Q: The target is a glycine N-acyltransferase-like protein from Haliotis.

Target sequence: MTPYKLSPEDWKDAAMILRDRHRSIMVYGLLKKLMEGKWEGFEIWVDSWPEFKSLVMKPSGEKQMDPYTGKFYFVDSQDVASMTSLLDDPRIITWNEDINLCVADTVWPLVEQRAKDRGNIRWVADAPIYTVSRDTLVDIKVPDGFQEVPLGSDAISHVNDNWTFKVPGIDQFTHLLVERGYPTVCFRDPTGALAAYAATQFHNLLGMLTVLPPFRGKKLGTAAMGLLARKTLEEDDVVGVLVEDNNAVSIHMHTKLGFKPVPGSKINWSFFTCSQRSGTP

Starting minibinder sequence: GLQAYLDRFLRDNDLSEDTRLDVRLLYGQAKNNHNLYVDDGGTDPEEAKALFDELVDKVGRNFDFSPELVRRAKASLHDFAVDFAAEEARRQ

Here is the predicted structure of the unmutated complex.
């Protein structure tokens, strides 16, 4: 059928549909933040309305929070058959600029094929979603010898200096998370030294976990993620995190906290480079 | 740290610019995974090697690394795992 662009009045109904889809936690989380006004700059397309099986969240042309997230597209689907009309609609993905694609595994081969036909695609990461609820989260305390405080400017600078992919706008993005009141955890020792931090990301999955070298070996990573999950669960029934299948330590850590994997929830993150925008030879 | 091993790996292997970027991603992910392993109390170089092997295999599949590049990346990260464990034992 014909793709439908959701209006803000439609978002509540779309969120109720996504809330019941256990594999859709990332797009549900972002939509919830858009509805709350904590994030902006995305528009939402579905394969049909008022019922849909496939969804694309794309940067809007009118407002972007920051240059980093203004390059992200999110593709969610229950099945391949419902995705084709969205992928082939030139209003939705134009393939004429460099973008990040975060794509549900159910439709990843279809999206990958379209991207390879139009330019180059480069794998960045992939992982299933792990979730925890208020009832299953293990009780976590601030570790002895540390204080939990708000994420300060030195921690924001550290995040920006140590981001795996240095991109324009990453400092703006990190500052905006704090400014917009996203949950954070920051541990400091008695002298005030920065020890560890984590933050809930704009799409409401947990992330950004870092333990600084002098403070490793004290399980601060586990404590930070557990406290961050607790804070995020104050406003959410279920909280998620991406945990890579090849990271047994991270799997064990999250499992100890009460997280469980969501079957079929793998997210594929790739960077698309437009052939026409790769510059003149 | 792992940065020194990355720098040596890039000097010792004549790689295209695209493959150099892929190797930098590998080492960045290796650094993050190893940091979490150490924070969780990990000390066993054989456990660290296993973590690196799984990572290299996954990244190598996604970037179509040749079998020789896979072997060399594993060897480099294995050297780091052994050296790190030896340095930690010395500090204790």
């Amino acid at each position: 059928m014909t793709p439908y662009k959701l209006s803000p009045e439609d978002w509540k109904d779309a969120a109720m549909i996504l809330r019941d889809r256990h594999r859709s936690i990332m797009v549900y989380g972002l939509l919830k933040k858009l509805m709350e006004g904590k994030w902006e700059g995305f528009e939402i397309w579905v394969d049909s309305w008022p019922e849909f099986k496939s969804l694309v969240m794309k940067p809007s042309g009118e407002k972007q929070m920051d240059p980093y997230t203004g390059k992200f597209y999110f593709v969610d689907s229950q099945d391949v058959a419902s995705m084709t009309s969205l992928l082939d609609d030139p209003r939705i993905i134009t393939w004429n600029e460099d973008i990040n694609l975060c794509v549900a595994d159910t439709v990843w081969p279809l999206v990958e094929q379209r991207a390879k036909d139009r330019g180059n695609i480069r794998w960045v990461a992939d992982a299933p979603i792990y979730t925890v609820s208020r009832d299953t989260l293990v009780d976590i305390k601030v570790p002895d010898g540390f204080q939990e405080v708000p994420l300060g400017s030195d921690a924001i600078s550290h995040v920006n200096d140590n981001w795996t992919f240095k991109v324009p706008g990453i400092d703006q993005f990190t500052h905006l998370l704090v400014e917009r009141g996203y949950p954070t955890v920051c541990f400091r020792d008695p002298t005030g030294a920065l020890a560890a931090y984590a933050a809930t990301q704009f799409h409401n999955l947990l992330g950004m976990l870092t333990v600084l070298p002098p403070f490793r070996g004290k399980k601060l990573g586990t404590a930070a993620m557990g406290l961050l999950a607790r804070k995020t669960l104050e406003e959410d029934d279920v909280v998620g995190v991406l945990v890579e299948d090849n990271n047994a330590v991270s799997i064990h850590m999250h499992t100890k906290l009460g997280f469980k994997p969501v079957p079929g929830s793998k997210i594929n993150w790739s960077f698309f480079t437009c052939s026409q925008r790769s510059g003149t030879p | 740290g792992l940065q020194a091993y990355l720098d040596r790996f890039l000097r010792d292997n004549d790689l295209s610019e695209d493959t150099r970027l892929d190797v930098r991603l590998l080492y960045g992910q290796a650094k993050n995974n190893h940091n979490l392993y150490v924070d969780d109390g990990g000390t066993d170089p054989e456990e660290a090697k296993a973590l690196f092997d799984e990572l290299v295999d996954k990244v190598g599949r996604n970037f179509d690394f040749s079998p020789e590049l896979v072997r060399r990346a594993k060897a480099s990260l294995h050297d780091f795992a052994v050296d790190f464990a030896a340095e930690e034992a010395r500090r204790q």

A: Every structure and binding outcome here comes from a prediction, not a measurement.

Q: What happens with V38->K, in the binder's second helix?

A: By the model, this mutant is far less likely to bind, so the start remains the working design. Binder V38 rests against target R216, and its backbone hydrogen-bonds to that of target G217. Lysine may be repelled by this positively charged loop, but the mutant has no reliable predicted placement to confirm that.

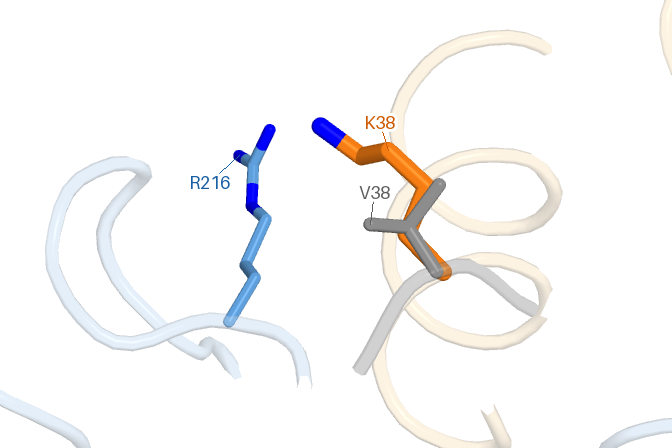
V38->K beside target R216, with the old side chain gray, the new one orange and the target blue. The close-ups each come from a single predicted structure, whose polar contacts are dashed; the discussion ignores those that don't recur across predictions.

Q: And N33->I, on the same helix?

A: The model finds it more likely to bind, and it becomes the working design. Isoleucine gives up asparagine's hydrogen bond to target N247 but still lies against that residue. Nonpolar packing may matter more here than the bond, although a few contacts also disappear elsewhere, leaving the gain only partly explained.

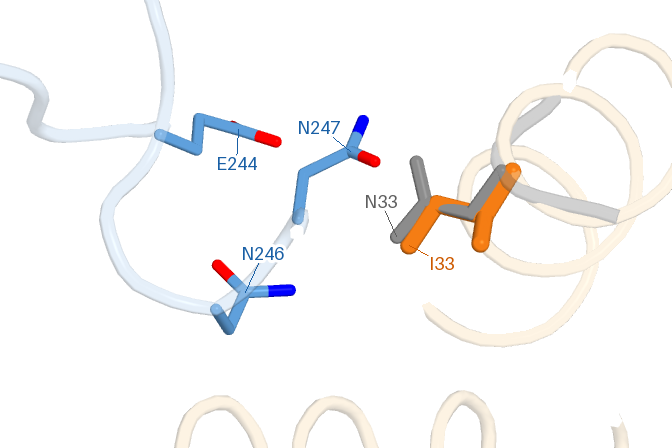
N33->I with target E244, N246 and N247.

Q: What does lengthening an acid with D40->E do?

A: It makes binding more likely, by the model, so E40 joins I33 in the working design. In the second helix, binder D40 forms a salt bridge and a backbone hydrogen bond with target K219. Glutamate instead pairs with target K256, hydrogen-bonds to T222 and leans on V249 and M253. Its extra carbon seems to bring these helical target residues within reach.

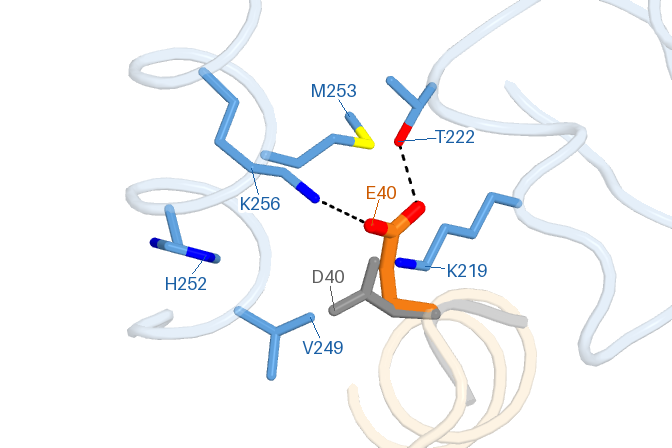
D40->E among target K219, T222, V249, M253 and K256.

Q: Suppose I33->G removes that side chain altogether?

A: Binding becomes far less likely in the model, and I33 stays. Glycine has no lasting contact to replace the one with target N247, and binder D39 and L51 lose contacts too. Both the missing bulk and glycine's tendency to loosen helices could contribute.

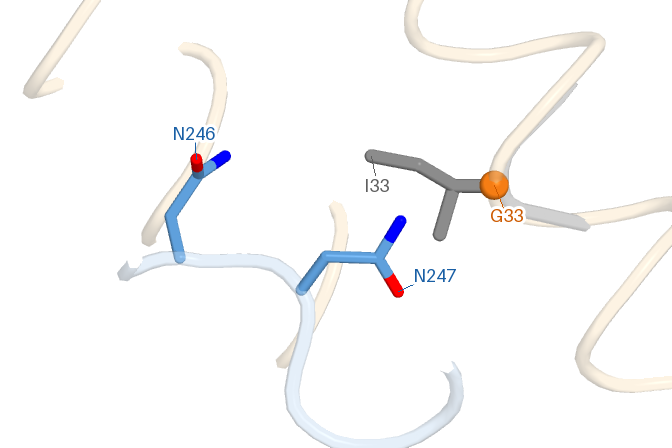
I33->G near target N246 and N247.

Q: How does N62->L fare, in the binder's third helix?

A: It is predicted to be much less likely to bind than the working design. Asparagine both touches and hydrogen-bonds to target W123, whereas the similarly sized leucine can only touch it. That bond may be important, though binder D39 also loses part of its hold on the target loop.

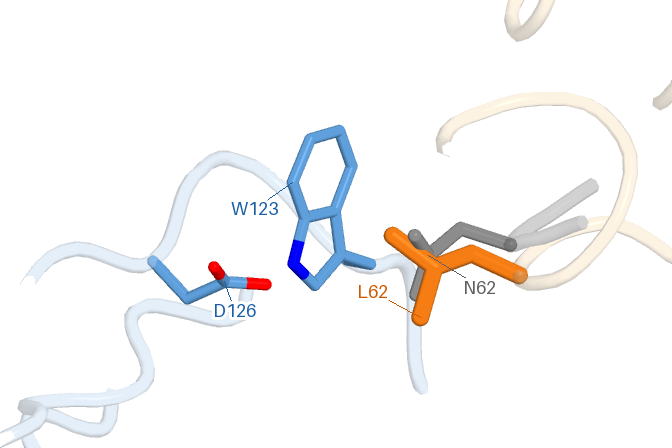
N62->L beside target W123 and D126.

Q: And an aromatic ring there, N62->Y?

A: The model rates this mutant less likely to bind, so N62 remains. Tyrosine lies against target W123 and D126 and hydrogen-bonds to D126, while the bond to W123 and some made by binder D39 vanish. Having a polar partner may explain why it costs less than leucine.

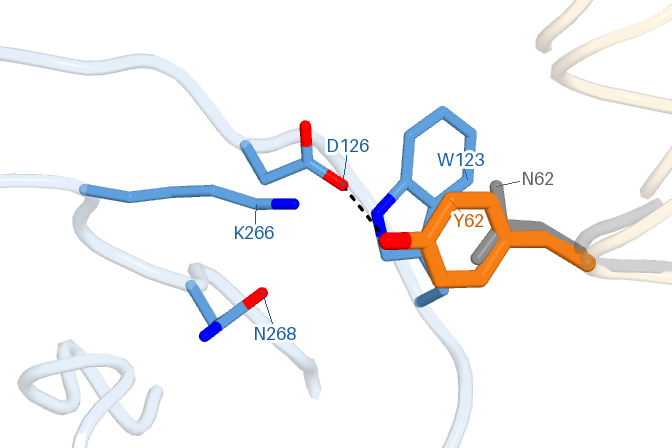
N62->Y with target W123, D126, K266 and N268.

Q: What about Q29->M, in the second helix?

A: It is about as likely to bind, by the model, and is not carried forward. Glutamine only grazes target W123, V124 and E244. Methionine settles against the W123 ring, a reasonable nonpolar pairing that brings no clear benefit.

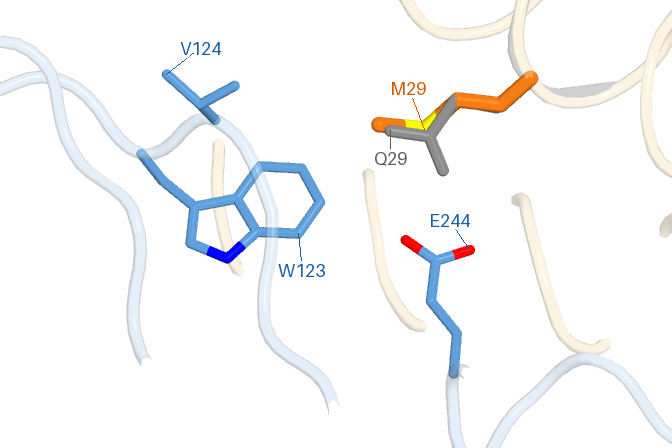
Q29->M near target W123, V124 and E244.

Q: Does removing a third-helix charge with E54->N matter?

A: The predicted chance of binding hardly moves, and E54 stays. Either side chain just brushes target N246, which suggests the charge does little at the interface.

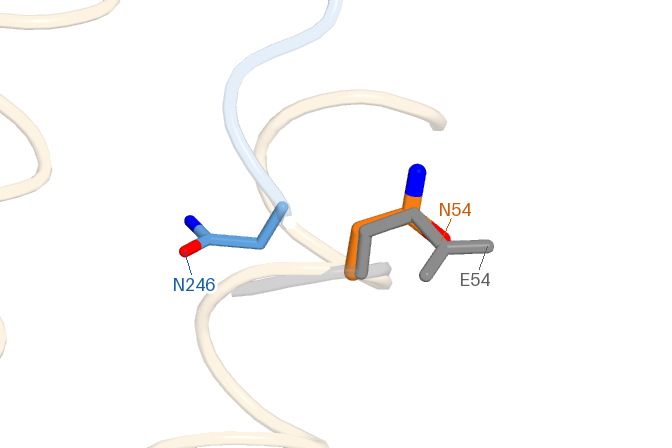
E54->N beside target N246.

Q: How does the second helix take L36->Q?

A: This mutant is far less likely to bind, according to the model. Leucine nestles against V249, S250 and M253 on a target helix. Glutamine exchanges that packing for a hydrogen bond to target N247, and binder D39 sheds some contacts. A polar amide appears poorly suited to this largely nonpolar patch, and L36 is kept.

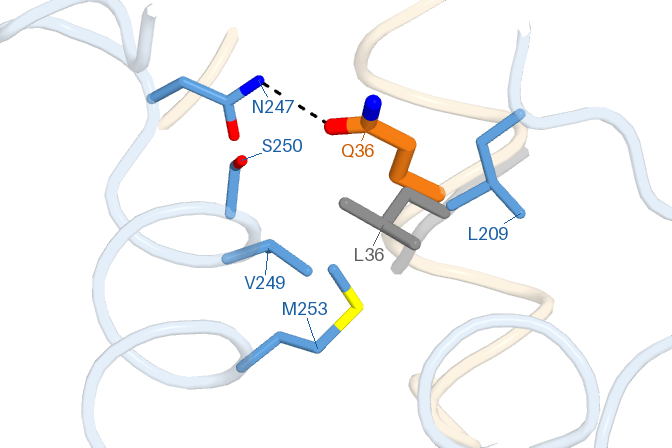
L36->Q among target L209, N247, V249, S250 and M253.

Q: And its neighbour, with Y37->F?

A: The model sees binding as about equally likely, so the working design retains Y37. Both rings rest on target V249, implying that tyrosine's hydroxyl is dispensable.

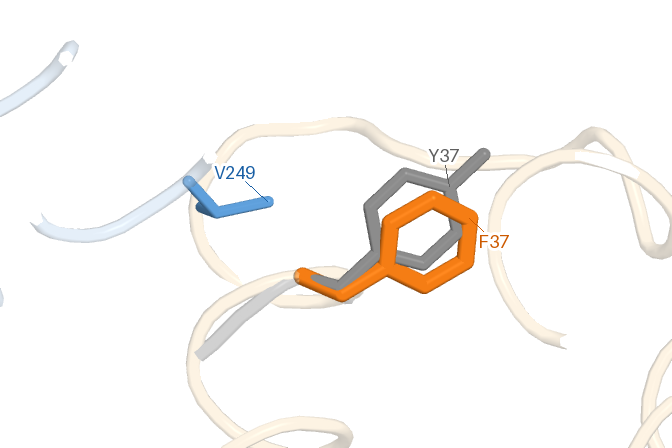
Y37->F beside target V249.

Q: What comes of L55->F, in the third helix?

A: Binding is predicted to be far less likely, and the change is dropped. Both residues merely skim target N246, so direct contacts do not explain it. Binder D39, L51 and K58 all lose interactions, perhaps because the larger ring shifts how the binder's helices sit.

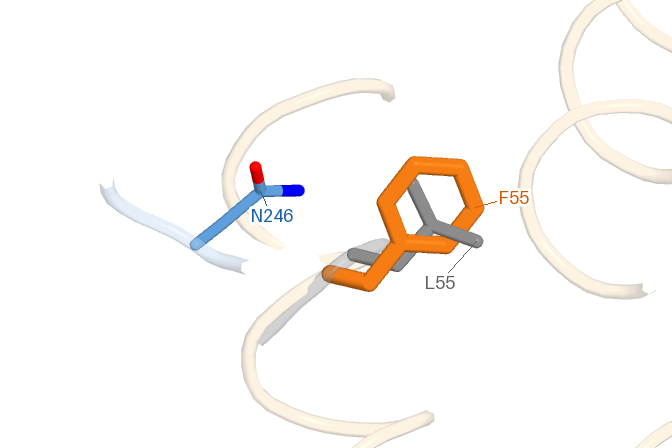
L55->F near target N246.

Q: What about D12->E, over in the first helix?

A: It leaves the modelled likelihood of binding essentially unchanged, and D12 remains. Neither acid stays in touch with the target, and the charge is preserved.

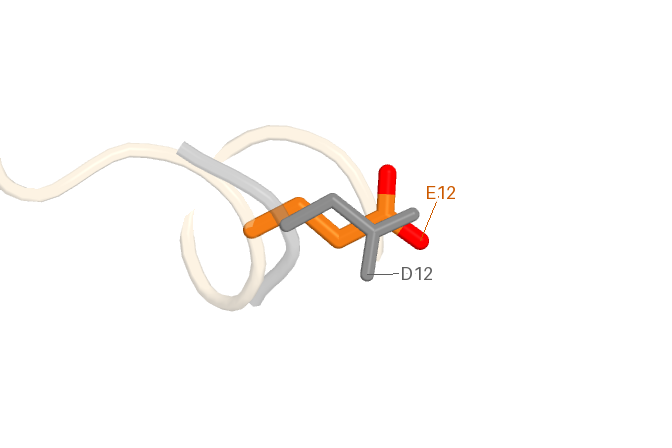
D12->E, with no target residue close enough to draw.

Q: Back at binder position 36, what does L36->H do?

A: By the model, it makes the design far less likely to bind, so leucine stays. The mutant cannot be placed reliably, leaving its contacts unknown. Histidine, like glutamine, is polar and probably a poor substitute against target V249, S250 and M253.

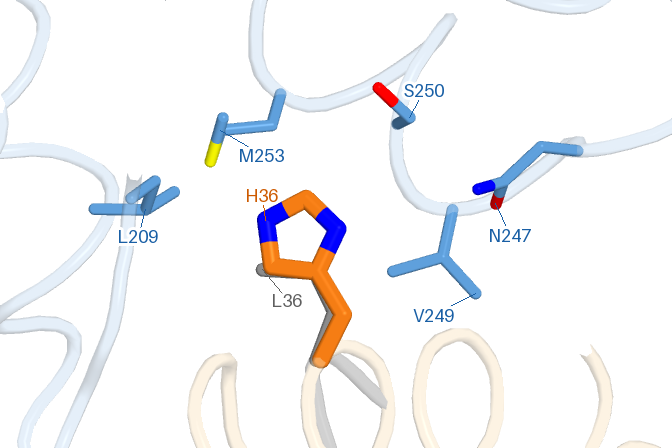
L36->H laid onto the working design's pose, with target L209, N247, V249, S250 and M253.

Q: How about E40->T?

A: The model judges it much less likely to bind, and E40 is retained. Short, neutral threonine scarcely reaches target K219, T222 and V249. Gone are glutamate's salt bridge to target K256, its bond to T222 and its packing. Together with the aspartate result, this suggests that reach matters, probably alongside charge.

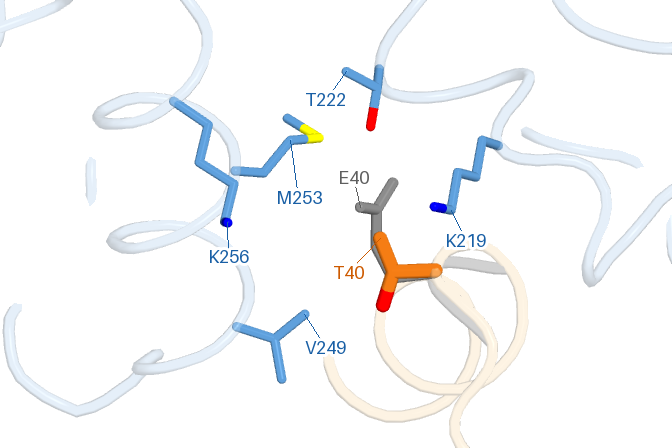
E40->T among target K219, T222, V249, M253 and K256.

Q: And D39->Q, one position earlier in that helix?

A: This mutant is far less likely to bind in the prediction, so D39 stays. Aspartate fits against target V211, R216 and K219 and hydrogen-bonds to the backbone of G217, K219, L220 and G221, while its own backbone bonds to target K218 and K219. Glutamine engages only target V211 and G217. The loop seems to cradle a small negative group with its backbone NH groups, which a longer, neutral amide would fit poorly.

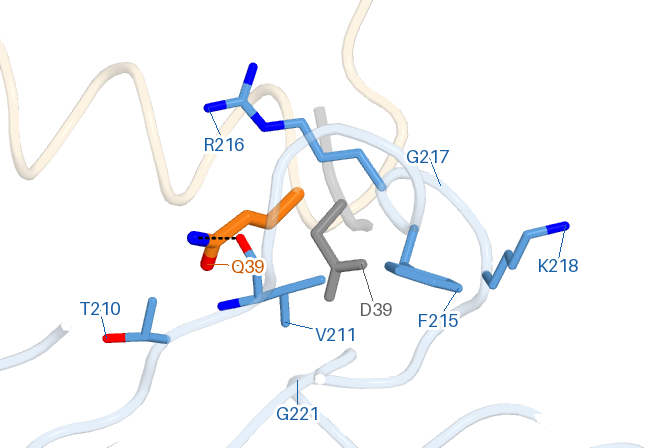
D39->Q with target V211, F215, R216, G217, K218 and G221.

Q: What is the effect of Q29->H?

A: Binding is about as likely as before, by the model, and Q29 is kept. Where glutamine makes only glancing contact, histidine presses against target W123, A125 and F165 and hydrogen-bonds to the V124 backbone. Binder N32, V38 and E40 gain contacts as well, but D39 loses bonds to the target loop, so the effects may cancel.

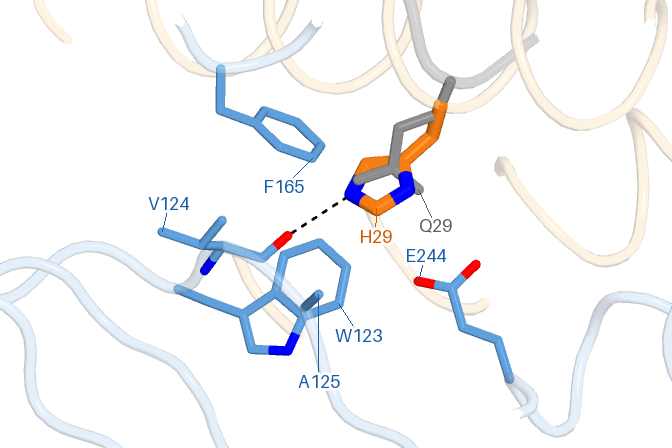
Q29->H among target W123, V124, A125, F165 and E244.

Q: And D39->Y?

A: The model makes this mutant far less likely to bind, and it is set aside. No dependable bound arrangement emerges. Presumably a bulky, uncharged ring cannot reproduce aspartate's bonds to the target backbone between G217 and G221.

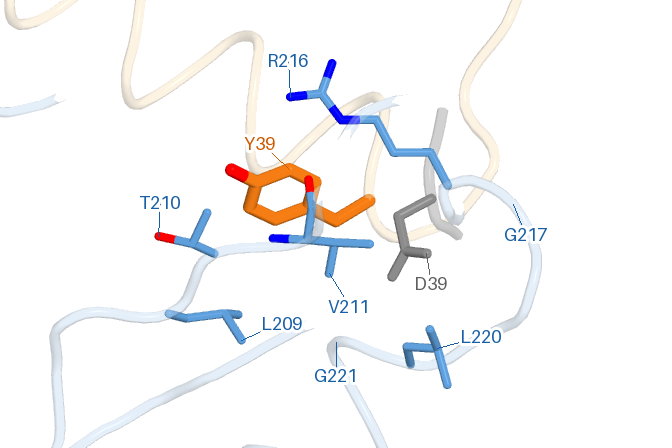
D39->Y near target V211, R216, G217, L220 and G221.

Q: Which design comes out best overall?

A: The one carrying N33->I/D40->E, which the model finds far more likely to bind than the start, with a confidently predicted interface.

Final sequence: GLQAYLDRFLRDNDLSEDTRLDVRLLYGQAKNIHNLYVDEGGTDPEEAKALFDELVDKVGRNFDFSPELVRRAKASLHDFAVDFAAEEARRQ

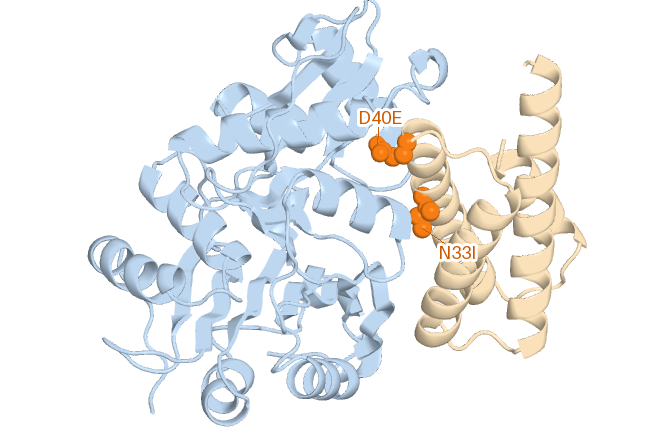
The whole final complex, target pale blue and binder pale orange, with N33->I/D40->E as orange spheres.

Q: What does this target want from a binder?

A: The predictions favor a second helix with two distinct acids: a short aspartate at binder position 39 for the target backbone around G217 to G221, and a longer glutamate at 40 to reach target T222 and K256. They also favor nonpolar side chains nearby, with leucine at 36 against target V249 and M253 and isoleucine at 33 against target N247. On the third helix, they prefer asparagine at 62, hydrogen-bonded to target W123.

In the binder, they argue against glycine at 33, polar residues at 36, replacing V38 with lysine or L55 with phenylalanine, and losing the acid at 39 or 40. Binder positions 12, 29, 37 and 54 tolerate the changes tried, and added contacts at 29 bring no clear predicted gain.